Q: The target is the flagellar FliJ protein from Methylococcaceae, with this sequence: MLATHESRQQLVAELIEHSAQIDQLVVLSRQQSTESKFEYYRDLEDLRAKQREITRQLHASEESGSNTWENIGNGG

The starting minibinder is: SSPYIEMLVEVAEFLSPETLEDLIAWLERQLREARARPPSPRVRARIAQLEHALRVLRRHLERARERRRRLERRIGGGQ

The two are predicted to dock like this:
């Protein structure tokens, strides 16, 4: 369960790779005509969705493993 | 301390502005939740880690935005 330190490292490495791809697509899209930009924006949105899925998995694992942070037992 | 948050701090310099913005928003939410809890040594340590991570990621967000502007100038033939 929490012994997947290697799995966490791999997901973070994917964030780094996808971040570089996002940078490249953003720059390339700015060189395109208005009509061609739409295809680059579609690819960019797909890549960002994959990155958000990775962060969602990492954040869900962090929040599940540290349930004390979601315990607001001060009844306030 | 959270090993995940430590890892984010270590790799922040390699992340895009978009990724950093998303992570910063998540860290800000975690900080608000931690500050709403009763004080304790564990809560104080968590807040300190979150504040440090936010400081580091915000600095790298600024650097990532500058790096993107430099790349755009090089492609456009500027400096």
């Amino acid at each position: 369960m929490l012994a997947t330190h290697e799995s966490r490292q791999q997901l973070v490495a994917e964030l780094i790779e996808h971040s570089a791809q996002i940078d490249q697509l953003v720059v390339l899209s700015r060189q395109q005509s208005t009509e061609s930009k739409f295809e680059y924006y579609r690819d960019l949105e797909d890549l960002r969705a994959k990155q958000r899925e990775i962060t969602r998995q990492l954040h869900a694992s962090e929040e599940s493993g540290s349930n004390t942070w979601e315990n607001i037992g001060n009844g306030g | 301390s959270s090993p995940y948050i430590e890892m984010l701090v270590e790799v922040a310099e390699f992340l895009s502005p978009e990724t950093l913005e998303d992570l910063i928003a998540w860290l800000e939410r975690q900080l608000r939740e931690a500050r709403a809890r009763p004080p304790s040594p564990r809560v104080r340590a968590r807040i300190a880690q979150l504040e440090h991570a936010l400081r580091v990621l915000r600095r790298h967000l600024e650097r990532a935005r500058e790096r993107r502007r430099r790349l755009e100038r090089r492609i456009g033939g500027g400096q």

A: All the structures and effects described here are computed predictions about the binding interface, not measurements.

Q: Binder F14, in helix 1, rests against target I16. What does F14Y do?

A: It is predicted to be tolerated, with no real gain, so the starting design remains the incumbent. Tyrosine keeps the I16 contact, and binder R37 picks up one with target E70. The shared ring probably does the work, with the hydroxyl adding little.

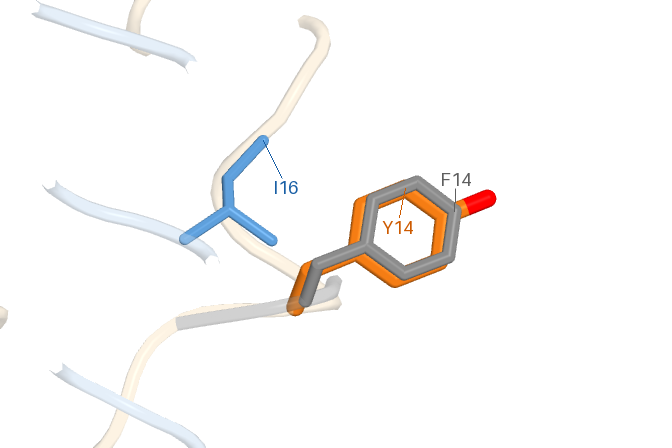
F14Y beside target I16, with the old side chain in gray, the new one in orange and the target in blue. The close-ups each come from a single predicted structure, whose polar contacts are dashed; the text goes by what most predictions agree on, which may be fewer bonds.

Q: In helix 2, binder W26 lies against target H59 and E62 and hydrogen-bonds to E63. How does W26I fare?

A: It is expected to be a far weaker binder and is dropped. The model cannot place it reliably on the target. Isoleucine is hydrophobic too, but lacks the broad ring and the NH donor, either of which may matter.

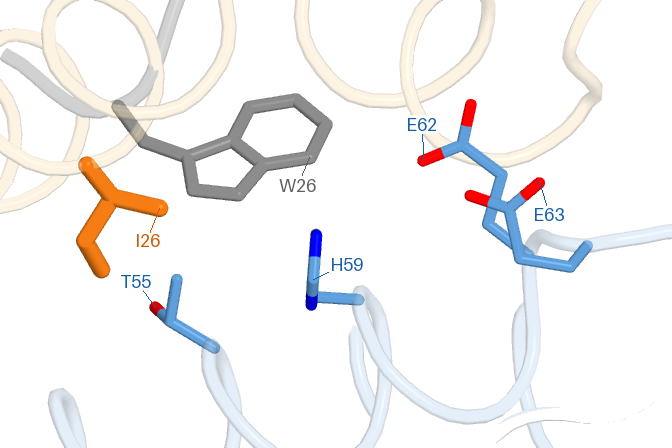
W26I with target T55, H59, E62 and E63.

Q: Binder L15, in the loop after helix 1, touches the target's own L15 and I16. What about L15Y?

A: This variant underperforms in silico and is set aside. Tyrosine keeps both contacts and hydrogen-bonds to the backbone of target V12, while binder V11 loses touch with V12. The new bond may not repay the cost of stripping water from a hydroxyl in a nonpolar patch.

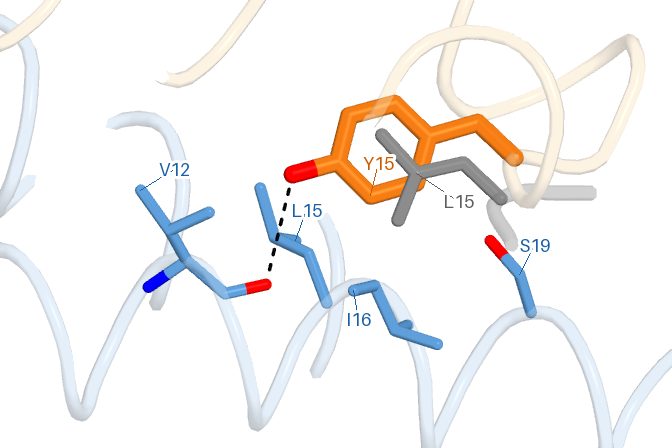
Binder L15Y among target V12, L15, I16 and S19.

Q: What if W26S puts serine in place of the binder tryptophan that meets target H59, E62 and E63?

A: Binding becomes much less likely, by the model, and the incumbent stays. There is no trustworthy arrangement to inspect, but serine is probably too short to cover that surface or reach E63.

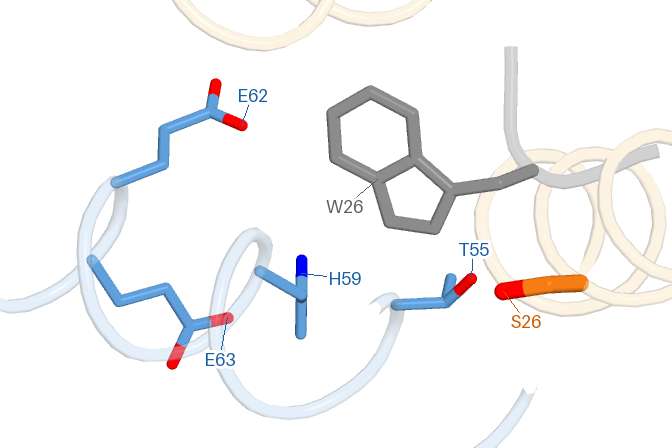
W26S facing target T55, H59, E62 and E63.

Q: Binder R68, in helix 3, forms a salt bridge with target D23 and leans on V26. How does R68K compare?

A: It is predicted to be severely damaging, so arginine stays. The binder's placement becomes uncertain even though the charge is preserved. Lysine is shorter and lacks the flat guanidinium group, which can donate paired hydrogen bonds to a carboxylate, so reach and geometry may be what D23 requires.

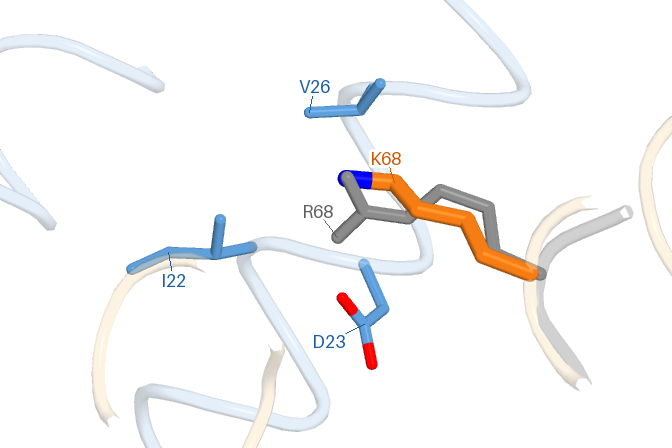
R68K near target I22, D23 and V26.

Q: Binder E18, in helix 2, touches target I22 and R48 and sits near the like-charged D23. What follows from E18R?

A: The variant underperforms badly in silico and is discarded, with no dependable complex to read contacts from. Reversing the charge might ease repulsion from D23, but it would also bring a bulky positive group up to R48, which could cost more.

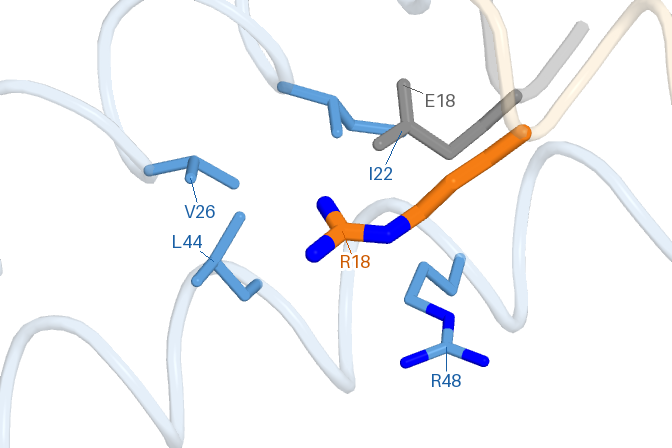
E18R with target I22, V26, L44 and R48.

Q: And W26Q, at the binder position contacting target H59, E62 and E63?

A: A much weaker binder is expected, and tryptophan is retained. The model settles on no convincing binding mode. Glutamine can donate a hydrogen bond, so together with isoleucine and serine it suggests that neither polarity nor hydrophobicity alone replaces the large indole ring.

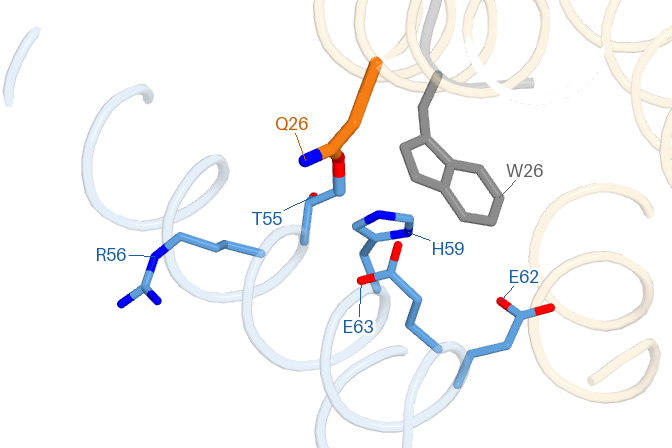
W26Q alongside target T55, R56, H59, E62 and E63.

Q: What does L15F do to the binder loop where leucine meets target L15 and I16?

A: The modelled interface improves, and this variant becomes the incumbent. Phenylalanine holds both contacts, while target V12 gains binder Y4 as a partner and loses binder V11. An aromatic ring seems to suit this nonpolar patch provided it has no hydroxyl. Since L15Y also loses the V11 contact, that loss is unlikely to explain the difference.

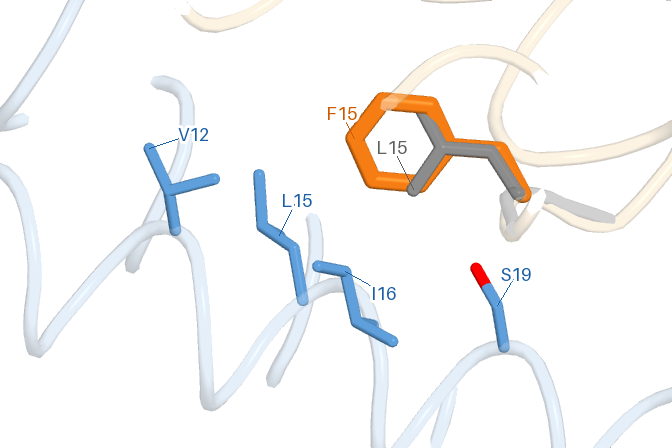
Binder L15F among target V12, L15, I16 and S19.

Q: With L15F in place, binder Q30 in helix 2 hydrogen-bonds to target E63. What is the effect of Q30K?

A: It is less likely to bind, by the model, so glutamine stays. Lysine lies against E63 and forms a salt bridge, but binder Y4 loses target V12. An exposed ion pair competes with water and need not be worth more than the neutral bond it replaces.

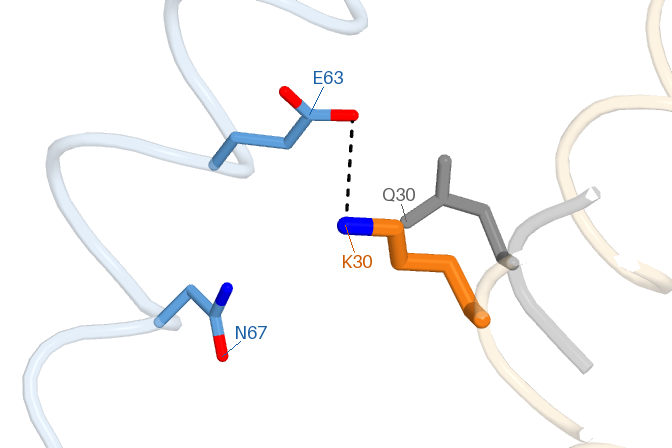
Q30K beside target E63 and N67.

Q: Binder I75, late in helix 3, touches target V27 and Q31. How does I75L turn out?

A: It outperforms the incumbent in silico and is carried forward with L15F. Leucine keeps V27 and gives up Q31, and elsewhere binder M7 reaches target R8. Leucine generally favors helices more than isoleucine does and may fit V27 better, though the contacts alone do not settle the cause.

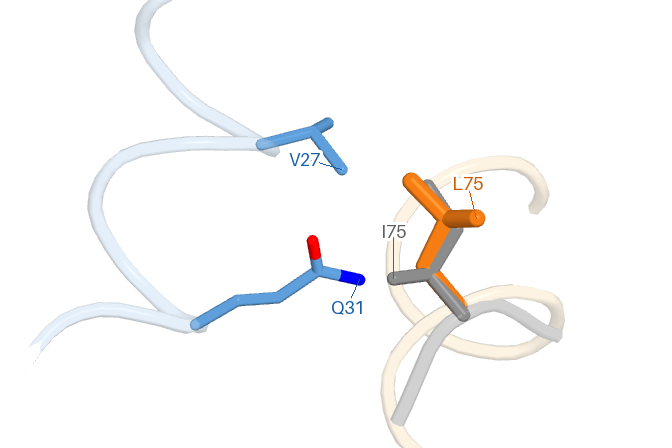
I75L next to target V27 and Q31.

Q: Binder V43, in helix 3, only grazes target W69. What happens with V43R?

A: The prediction is essentially unchanged, and the incumbent stands. Arginine finds no lasting partner, while binder Y4 loses target R8 and binder R37 loses target W69. Those contacts appear to count for little here.

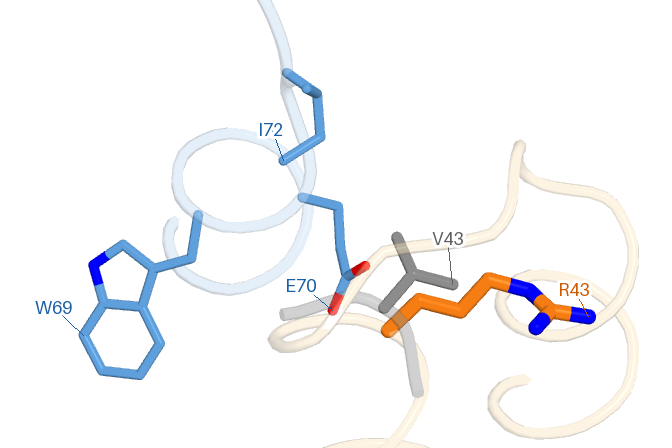
V43R with target W69, E70 and I72.

Q: Binder E72, also in helix 3, lies along target R30 and forms a salt bridge with it. What about E72Y?

A: The modelled interface deteriorates, and the mutation is left behind. Tyrosine touches target V26 and R30, binder D22 gains a hydrogen bond to target Q51, and binder L75 reaches target Q31. The salt bridge is gone, however, and the added contacts apparently cannot make up for it.

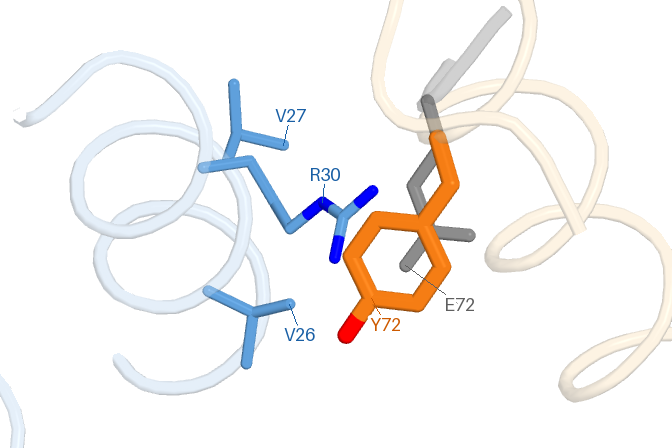
E72Y facing target V26, V27 and R30.

Q: In the incumbent, binder D22 in helix 2 forms a salt bridge with target R48. How does D22E do?

A: It is expected to be a weaker binder, so aspartate remains. Glutamate bridges to both target R48 and R52, rests against R52 and hydrogen-bonds to Q51. These contacts do not explain the decline, although pinning down a longer, more flexible side chain may carry a cost.

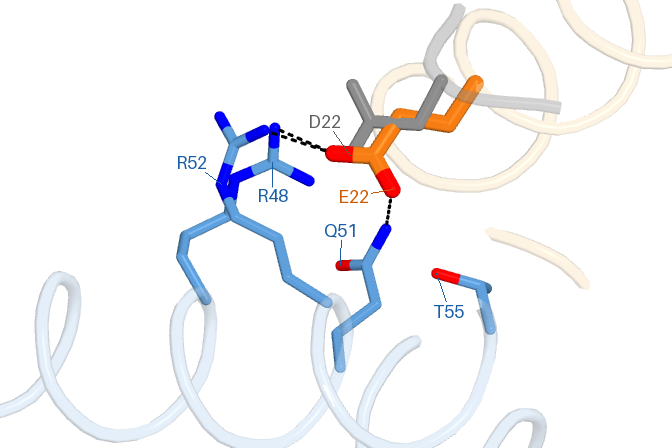
D22E among target R48, Q51, R52 and T55.

Q: Binder S40, in the loop before helix 3, has no consistent target contact. Does S40A change anything?

A: It comes out about level in silico and is not adopted. Alanine has no regular partner either, so removing the hydroxyl presumably takes nothing from the interface.

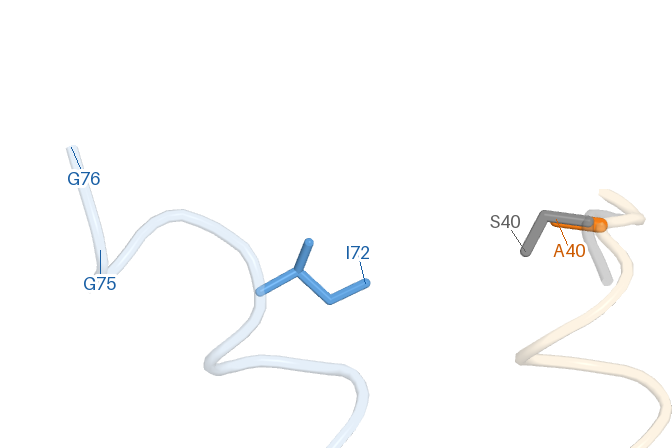
S40A with target I72, G75 and G76.

Q: What about V43I, where the binder's valine brushes target W69?

A: The mutation is predicted to be neutral, leaving the incumbent in place. Isoleucine does not engage the target consistently. Binder R37 and R46 both lose target W69, and R37 gains a hydrogen bond to target N67. As with arginine, the position looks peripheral.

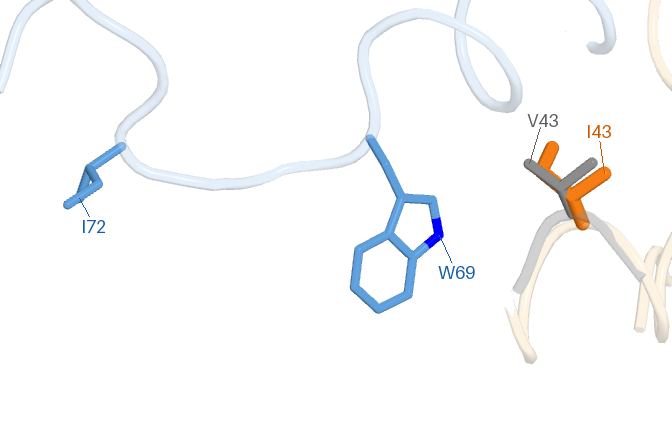
V43I with target W69 and I72.

Q: Binder T19, in helix 2, hydrogen-bonds to target S19 and Q51 and nestles against the latter. What does T19L give?

A: It is expected to be a stronger binder, and T19L joins L15F+I75L in the incumbent. Leucine gives up both hydrogen bonds but keeps touching Q51 and reaches target L15. Binder F15 no longer contacts that leucine, and binder E18 is no longer close to the negative target D23. Better nonpolar packing, perhaps with less repulsion, may outweigh the lost bonds.

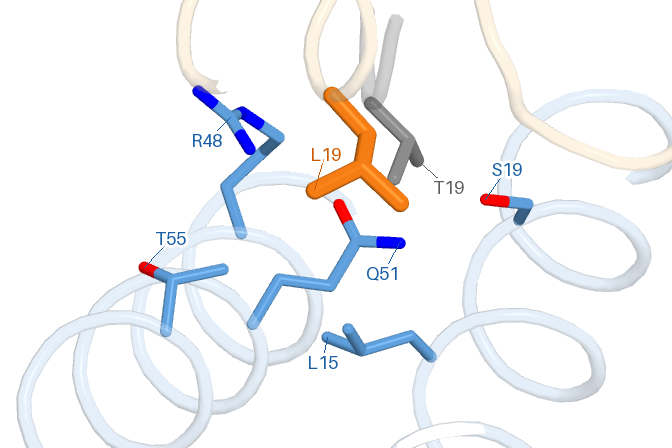
T19L amid target L15, S19, R48, Q51 and T55.

Q: Binder R42, in helix 3, has no persistent partner on the target. How does R42Q fare?

A: It is about as likely to bind, by the model, and the incumbent is kept. Glutamine also makes no stable contact, suggesting that this charge matters little to the interface.

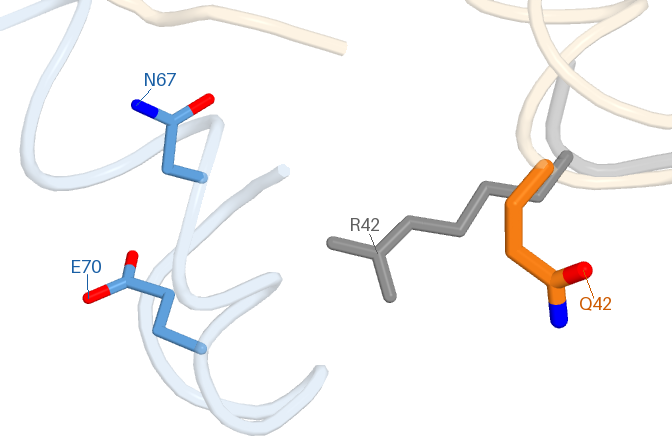
R42Q with target N67 and E70.

Q: Binder Y4, in helix 1, sits against target R8, L58, H59 and E62 and hydrogen-bonds to H59. What is the result of Y4F?

A: It is predicted to be damaging, so tyrosine stays. Phenylalanine retains contact with L58, H59 and E62 and adds target V12, but loses R8 and the hydrogen bond. The hydroxyl probably earns its place by pairing with H59 in these partly polar surroundings.

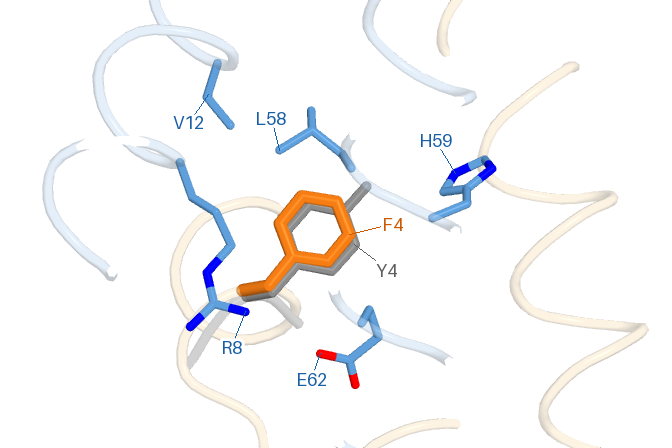
Y4F among target R8, V12, L58, H59 and E62.

Q: Which design comes out best overall?

A: The variant carrying L15F+T19L+I75L, which far outperforms the starting design in silico and has a confidently predicted interface. Its sequence is: SSPYIEMLVEVAEFFSPELLEDLIAWLERQLREARARPPSPRVRARIAQLEHALRVLRRHLERARERRRRLERRLGGGQ

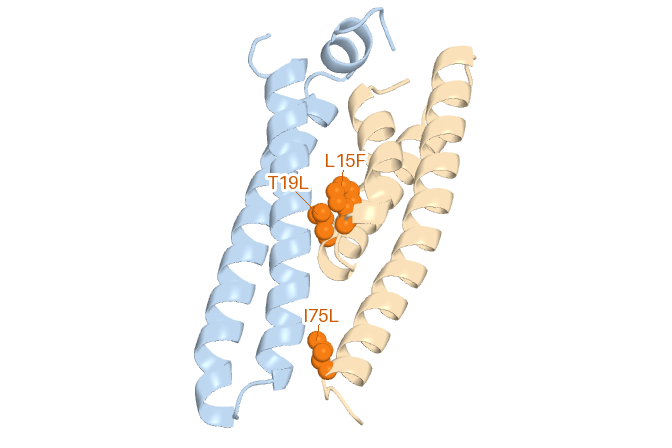
The whole final complex, with the target in pale blue, the binder in pale orange and the side chains of L15F+T19L+I75L as orange spheres.

Q: What does this target want from a binder?

A: The predictions favor well-fitted nonpolar side chains along the target helix bearing L15, I16 and V27. Binder F15 meets target I16, supported by binder V11 and F14, while binder L19 covers target L15 and Q51, and binder L75 meets target V27. Around target H59, E62 and E63, they favor aromatic rings that also hydrogen-bond, namely binder Y4 and especially W26.

They also favor particular polar partners: binder R68 with target D23, binder E72 with target R30, binder E18 and D22 beside target R48, and a neutral binder Q30 with target E63. Binder positions 14, 40, 42 and 43 accept the substitutions tried without gaining from them.

By the model, the changes most worth avoiding are shrinking binder W26, reversing the charge of E18 and exchanging R68 for lysine. Smaller penalties come with tyrosine at binder position 15 or 72, phenylalanine at 4, glutamate at 22 and lysine at 30. Several of those add a hydrogen bond or salt bridge, so how well a side chain suits its surroundings appears a better guide than how many contacts it makes.